The target was a GNAT family N-acetyltransferase from Flavobacteriaceae.

Target sequence: MQEFYSIDNYPIDIAVSKTLFLEFLENPHLGRAWLIYSDEEIVGYIIMTFIFSFEYKGIIAFLDELYISDKARGKGIGKKALDFIHQEALSLSLKVVYLEIENHNKIAQNLYLSKDFVVHNRSLMKLTLK

Starting minibinder sequence: MEIIEYSKLDDVKKFKGLYFILLNFIDADEEEEEIREKLADKLILLAMEDYIEKNPNYSEEFLKAYEEYKKEVE

Predicted structure:
Amino acid sequence: MQEFYSIDNYPIDIAVSKTLFLEFLENPHLGRAWLIYSDEEIVGYIIMTFIFSFEYKGIIAFLDELYISDKARGKGIGKKALDFIHQEALSLSLKVVYLEIENHNKIAQNLYLSKDFVVHNRSLMKLTLK
Amino acid sequence: MEIIEYSKLDDVKKFKGLYFILLNFIDADEEEEEIREKLADKLILLAMEDYIEKNPNYSEEFLKAYEEYKKEVE
């Protein structure tokens, strides 16, 4: 049983993945990525994307992915990563950090609630563009 | 435990990190780990080659890592 893993589990086209990661990592205005190390070994990563918001009068972020490998599970890394994200968001002067979570994922939901995330009192509406 | 911003990594660590991300991001509908690894290897080689072309001041350590990696993948 995994305590915490990727927020975004959708399939990825290889060609799209190449373009996405190269463009994202070379353009810091789009967001930030971090690597998580345990015992000098990479065990996870964090991806945040940025949006400018007139409503919040600054930059807000979407926590697009917080990934922790199975071999690092059970060491409290997810909780420590969320603490890091909180401090990093303050350092970057971000106004809000959003994330999406599937309704059935109570373990992840409880983790985020324990780190002061709250259920946002607004709905997201999606228009899929071809 | 240490959390390090990707952009602050040296070139070799950047591409090791990119490999880790790609390998773990690519796995959604693939059941064969060997196929996923080959796809990630291909993407990393292309990214390293693009980096070399666009960054003429690449490090000697990076070039050595690229050449060794290319031999292992090919």

All structures and effects on binding were computed, and none was measured.

## Mutant 1

The binder received alanine in place of Ile26 and phenylalanine in place of Leu43, and its ranking hardly moved. In the second helix, Phe43 lay against target Ile14 and Lys18 just as leucine had, so the larger ring found no new partner. Position 26, in the first helix, stayed at the fringe of the interface. The starting sequence remained the working design.

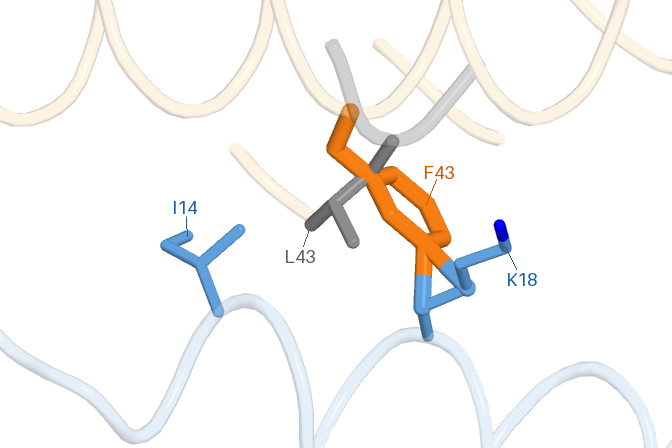
Phenylalanine (orange) in place of Leu43 (gray), with target Ile14 and Lys18 (blue). Each close-up shows one of several predicted models, with close polar atoms joined by dashes; some don't hold up in repeat predictions, and the text doesn't count them.

## Mutant 2

With isoleucine in place of Glu2 and methionine in place of Phe20, the binder ranked lower. Position 2, in the binder's strand, kept its backbone hydrogen bond to target Tyr37. Met20, in the first helix, still covered target Ile42, Val43, Gly44, Tyr45 and Tyr67, but binder Asn24 lost its hydrogen bond to that last tyrosine. A flexible chain may fit this partly aromatic surface less well than a flat ring, although neither substitution was tested alone.

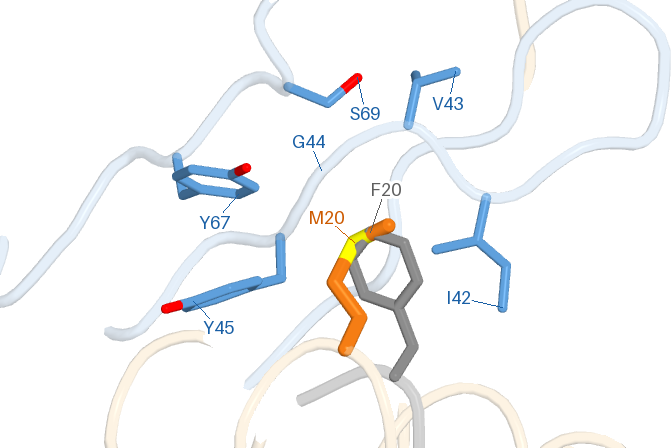
Methionine in place of Phe20, with target Ile42, Val43, Gly44, Tyr45 and Tyr67.

## Mutant 3

Isoleucine in place of Glu2, now paired with glutamate in place of Tyr6, was disfavored by the calculation. Both positions kept their backbone hydrogen bonds, and Glu6, in the loop after the strand, still touched target Leu25 and Ala33. The contacts therefore left the result unexplained, though a charge beside these nonpolar residues may have been costly.

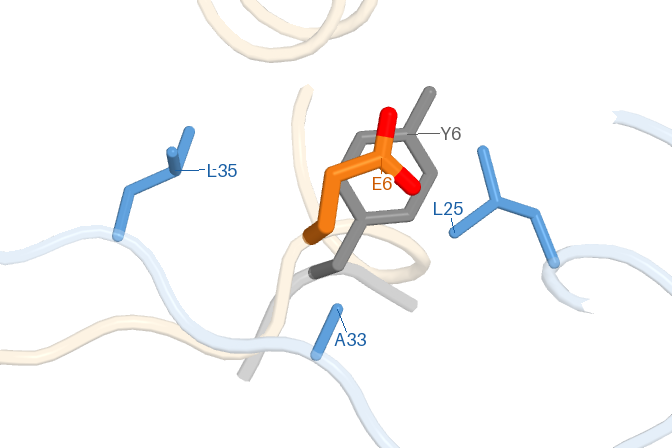
Glutamate in place of Tyr6, with target Leu25, Ala33 and Leu35.

## Mutant 4

This mutant carried lysine in place of Glu5, tyrosine in place of Asn24 and valine in place of Ile26. It ranked lower. Binder Glu5 had formed a salt bridge with target Arg32, whereas lysine brought like charges together. Tyr24 rested against target Tyr45 and Tyr67 without asparagine's hydrogen bond, and Val26 remained peripheral. Either lost polar interaction could have contributed.

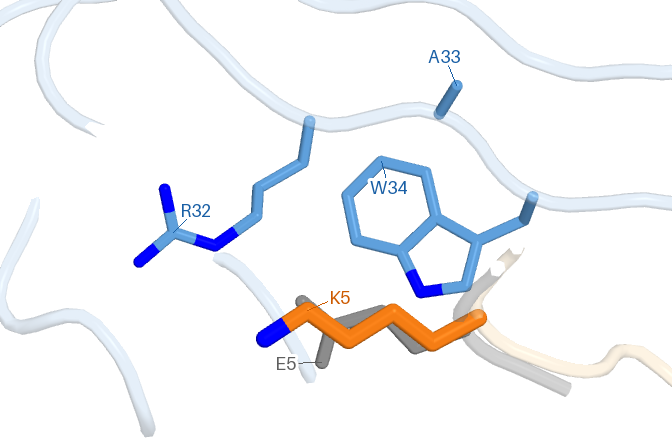
Lysine in place of Glu5, with target Arg32, Ala33 and Trp34.

## Mutant 5

Lysine in place of Ala28 and glutamine in place of Lys42 left the ranking essentially unchanged. Neither original residue had touched the target consistently. Lys28 now grazed target Tyr67 and Gln42 leaned on target Ile14, but this extra contact brought no evident benefit, and the starting sequence was kept.

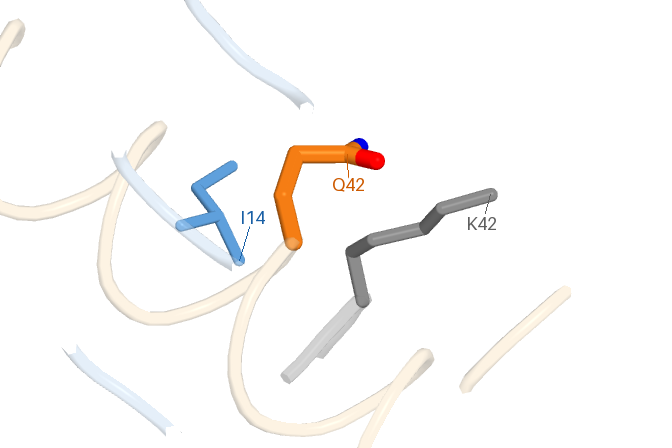
Glutamine in place of Lys42, with target Ile14.

## Mutant 6

Isoleucine in place of Lys16 and phenylalanine in place of Asp29, both in the first helix, gave a mutant that ranked higher. Ile16 settled against target Ile42, which lysine had only brushed, and Phe29 just reached target Ile12, where aspartate had made no lasting contact. Exchanging charges for nonpolar groups near these isoleucines plausibly extended the hydrophobic interface. The mutant became the working design.

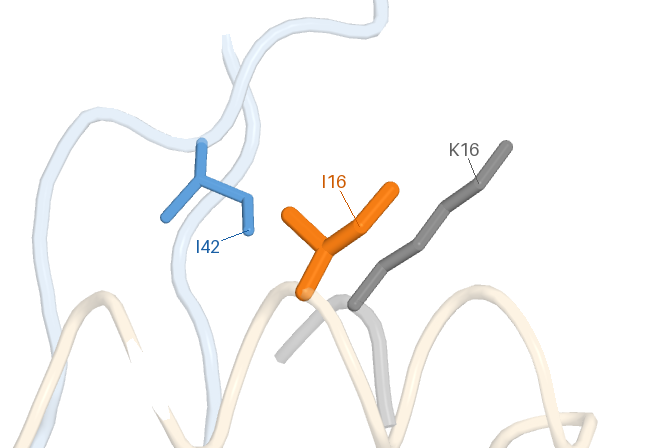
Isoleucine in place of Lys16, with target Ile42.

## Mutant 7

Glutamate in place of Ile3, together with alanine in place of Ile21, was strongly disfavored. The mutant could not be placed reliably on the target, so only the old contacts offered clues. Binder Ile3 had nestled among target Trp34, Ile36, Ile46, Ala81 and Phe84, and binder Ile21 against target Phe21, Leu35 and Tyr45. Putting a charge in one hydrophobic site while underfilling the other probably undermined the core of the interface.

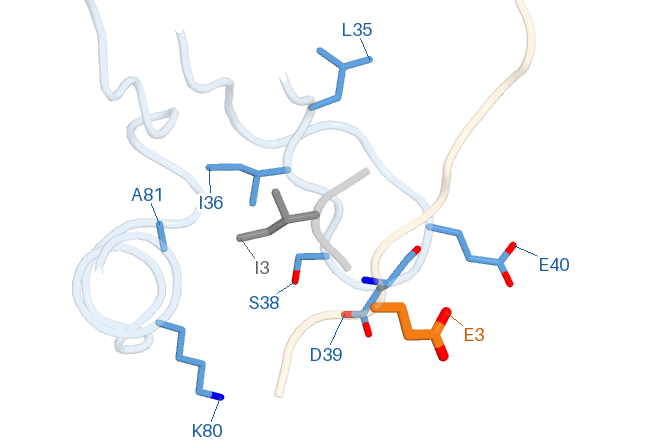
Glutamate in place of Ile3, superimposed on the working design's pose, with target residues including Leu35, Ile36, Lys80 and Ala81.

## Mutant 8

Next came tryptophan in place of Tyr6, asparagine in place of Leu18 and valine in place of Leu43. The combination ranked far lower. Trp6 kept the backbone hydrogen bond to target Ala33 but lost touch with target Phe21 and Leu35. Asn18 only skimmed target Lys18, Phe21 and Leu22, against which leucine had been seated, while Val43 still met target Ile14. The loss of nonpolar contact around target Phe21 was a likely cause.

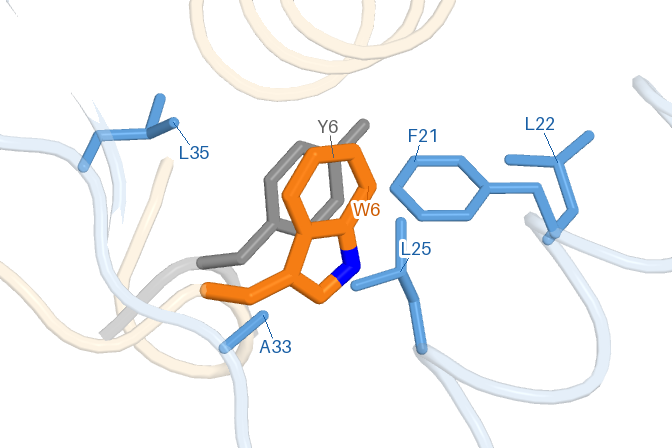
Tryptophan in place of Tyr6, with target Phe21, Leu22, Leu25, Ala33 and Leu35.

## Mutant 9

Valine in place of Leu22 and glutamine in place of Lys42 were together favored by the calculation, and both entered the working design. Binder Leu22 had lain against target Ser17 and Lys18, whereas the shorter valine met target Phe21, a more hydrophobic partner. Gln42 made fuller contact with target Ile14, and binder Leu43 gained target Ser17 and Lys18. Since Gln42 had also appeared in the neutral mutant 5, valine seemed the likelier contributor, though it was not tested alone.

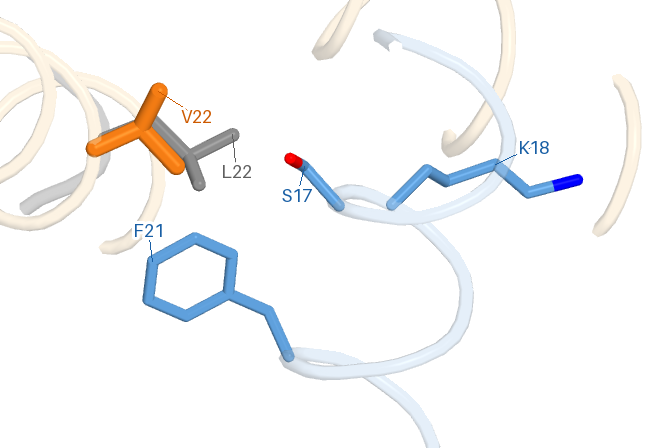
Valine in place of Leu22, with target Ser17, Lys18 and Phe21.

## Mutant 10

With glutamate in place of both Ile3 and Ile4, the binder ranked far lower. It adopted a different pose, in which neither position stayed in contact with the target. Position 3 left its hydrophobic pocket, and position 4 lost both its backbone hydrogen bond to target Leu35 and its contact with target Tyr37. Strand pairing here apparently needed the support of nonpolar side chains.

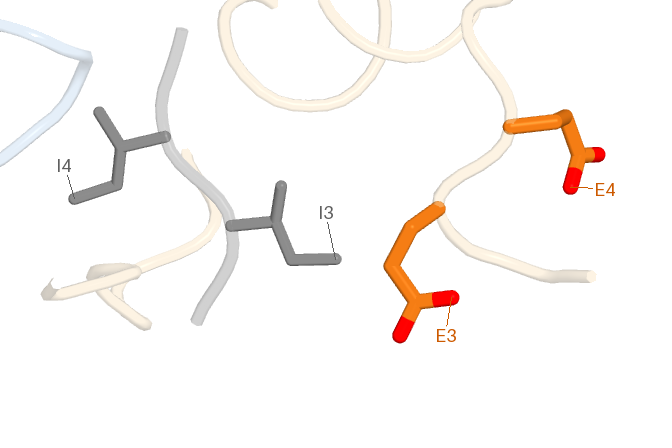
Glutamate in place of Ile3 and Ile4, with the earlier binder superimposed on the new pose and no target residue near enough to draw.

## Mutant 11

The second helix received arginine in place of Ile35 and aspartate in place of Ala47, a pair the calculation strongly disfavored. Ala47 had fitted against target Lys18 and Leu22. Aspartate formed a salt bridge with that lysine, but the pose shifted, and binder Leu39 and Leu43 lost contacts along the target helix. Arg35 found no steady partner. The new ion pair evidently did not make up for the disturbed packing.

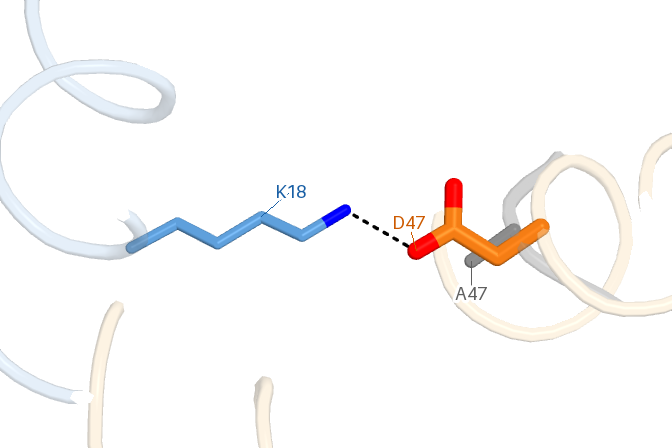
Aspartate in place of Ala47, with target Lys18 and the earlier binder superimposed on the new pose.

## Mutant 12

A mutant with lysine in place of Ile16 and phenylalanine in place of Ala47 ranked lower. Position 16 only grazed target Ile42, before and after. Phe47 kept alanine's partners and also reached target Phe21, while binder Leu18 lost its contact with that ring. The bulky side chain may have displaced a useful neighbor, although the restored lysine could also have mattered.

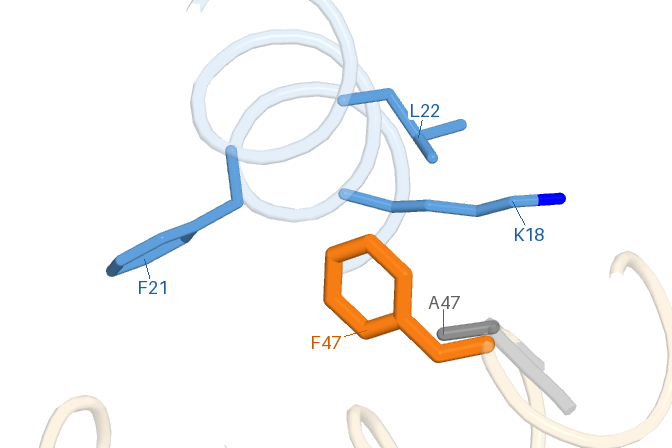
Phenylalanine in place of Ala47, with target Lys18, Phe21 and Leu22.

## Mutant 13

Tyrosine in place of Phe20, methionine in place of Phe25 and alanine in place of Leu46 were combined, and the result ranked far lower. Tyr20 added a hydrogen bond to the backbone of target Val43, and Met25 reached beyond target Phe21 to Tyr45 and Ile47. Ala46, however, scarcely met target Lys18, where leucine had rested, and binder Leu39 lost target Ile14. Looser packing of the second helix may have outweighed the gains, but the contacts did not single out a cause.

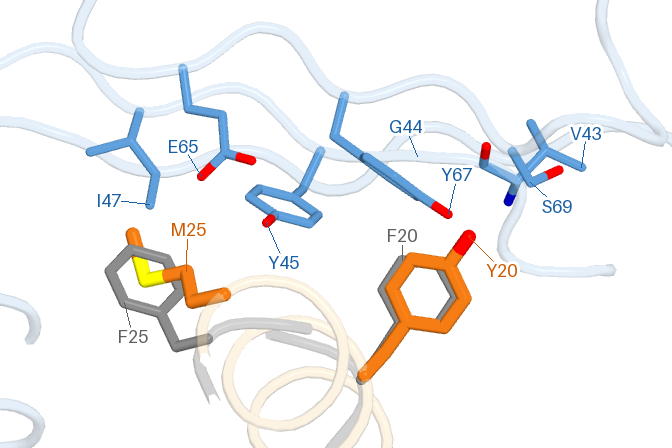
Tyrosine in place of Phe20 and methionine in place of Phe25, with target residues including Val43, Tyr45, Ile47 and Tyr67.

## Mutant 14

Lysine in place of Ile16 and leucine in place of Val22, both starting residues, were disfavored as a pair. Lys16 stayed at the margin near target Ile42. Leu22 exchanged target Phe21 for target Ile14, Ser17 and Lys18, while binder Leu43 lost the latter two, roughly reversing the rearrangement in mutant 9. The leucines may have competed for one surface, though a cost from Lys16, shared with mutant 12, remained possible.

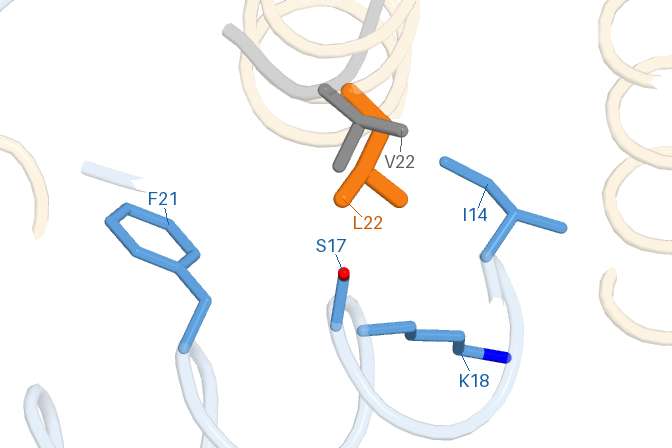
Leucine in place of Val22, with target Ile14, Ser17, Lys18 and Phe21.

## Mutant 15

With proline in place of Met1, arginine in place of Asp27 and methionine in place of Leu39, the binder ranked higher. Pro1 kept contact with target Ile77 and Lys80 but not Ile36, and Arg27 merely brushed target Tyr67. Met39 retained target Ile12 and Ile14 and extended to Tyr10 and Pro11 of the target loop. Its long, flexible chain may have suited that irregular nonpolar surface, although its share of the gain was unknown. All three substitutions joined the working design.

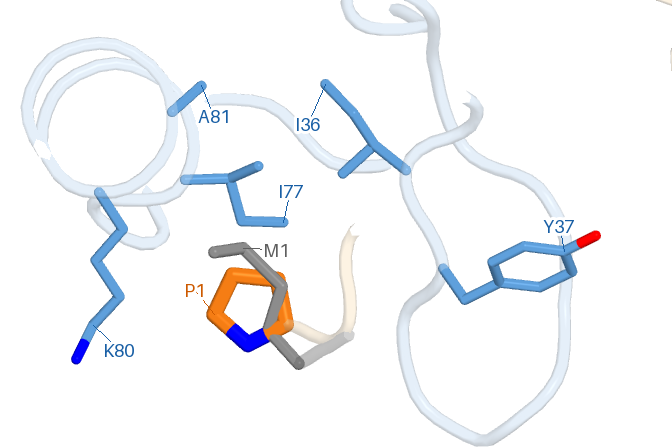
Proline in place of Met1, with target residues including Ile36, Ile77 and Lys80.

## Mutant 16

Histidine in place of Asn24 and glutamate in place of Asp50 were strongly disfavored. In the working design, Asn24 hydrogen-bonded to target Tyr45 and Glu65, whereas histidine only leaned on target Tyr67. Glu50 found hydrogen bonds to target Ser6 and the backbone of target Ile7, but the pose shifted, and binder Phe29 and Met39 lost part of their contact with the target loop. The small amide may have helped to hold the binder in position.

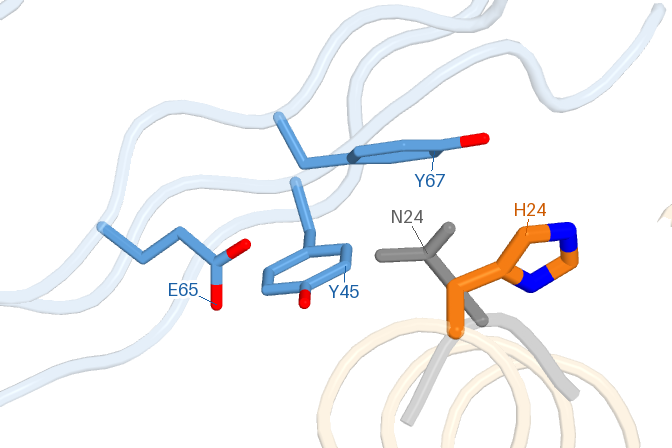
Histidine in place of Asn24, with target Tyr45, Glu65 and Tyr67.

## Mutant 17

Arginine in place of Tyr6 and glutamate in place of Ile26 gave a mutant that ranked far lower. No dependable pose emerged. Binder Tyr6 had lain against target Leu25 and Ala33, and binder Ile26 had lightly touched target Ile12, so both charges replaced residues with nonpolar neighbors. Together with mutant 3, this suggested that neither sign of charge suited position 6.

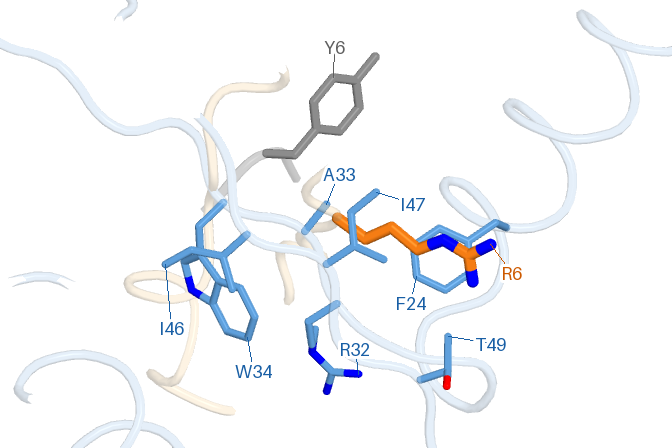
Arginine in place of Tyr6, superimposed on the working design's pose, with target residues including Phe24, Arg32, Ala33 and Trp34.

## Mutant 18

Lysine in place of Glu2, glutamine in place of Ile16 and isoleucine in place of Leu43 were, taken together, neither favored nor disfavored. Lys2 preserved the hydrogen bond to target Tyr37, which required only backbone atoms, and Gln16 skimmed target Ile42 as before. Ile43 kept target Ile14, Ser17 and Lys18 but lost Phe21. These positions appeared to tolerate some variation, and the working design was retained.

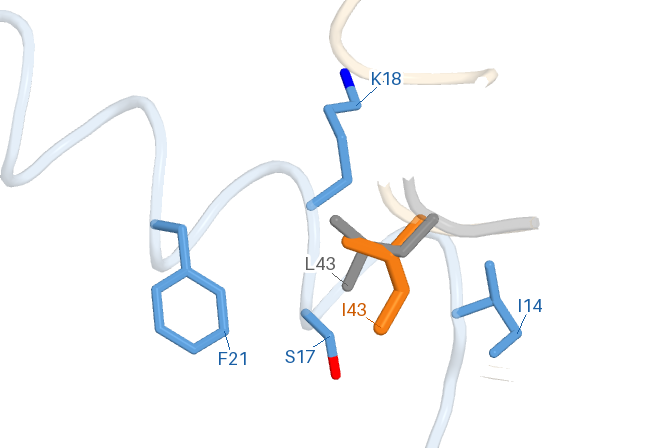
Isoleucine in place of Leu43, with target Ile14, Ser17, Lys18 and Phe21.

## What the predictions favor

The best design overall was mutant 15, which ranked far higher than the start and had a confidently predicted interface. Its new residues were Pro1, Ile16, Val22, Arg27, Phe29, Met39 and Gln42.

Final sequence: PEIIEYSKLDDVKKFIGLYFIVLNFIRAFEEEEEIREKMADQLILLAMEDYIEKNPNYSEEFLKAYEEYKKEVE

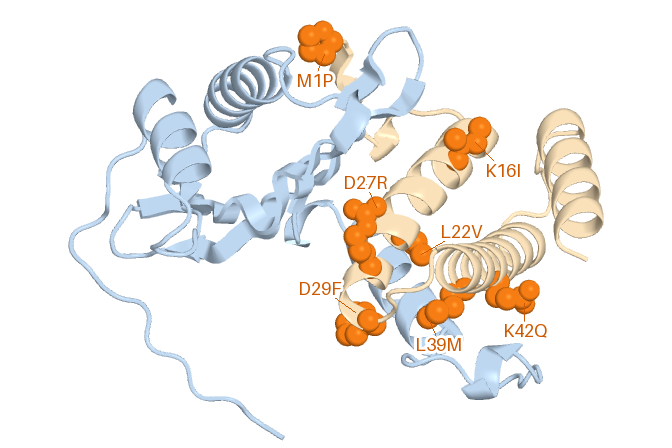
The final complex, with the target in pale blue, the binder in pale orange and side chains that differ from the start as orange spheres.

Because the substitutions came in groups, preferences at single positions were inferred. The predictions favored a binder strand paired with the target's backbone from Ala33 to Tyr37. It carried hydrophobic side chains at positions 3 and 4 and an acid at 5 facing target Arg32, followed by tyrosine at 6.

In the first helix, they favored phenylalanine at 20, nonpolar residues at 18, 21, 22 and 25 around target Phe21, with compact valine at 22, and asparagine at 24 for hydrogen bonds to target Tyr45 and Glu65. Nonpolar residues at binder positions 29 and 39 covered the target loop from Tyr10 to Ile12. Along the target helix, the favored arrangement was sizeable aliphatic side chains at binder positions 43 and 46, with a small alanine at 47.

The changes to avoid, by these predictions, were charges at binder positions 3, 4, 6 and 47, a positive charge at 5, smaller or polar residues at 18, 21 and 46, and rings at 24 and 47. New salt bridges and hydrogen bonds did not rescue mutants that also gave up existing hydrophobic packing.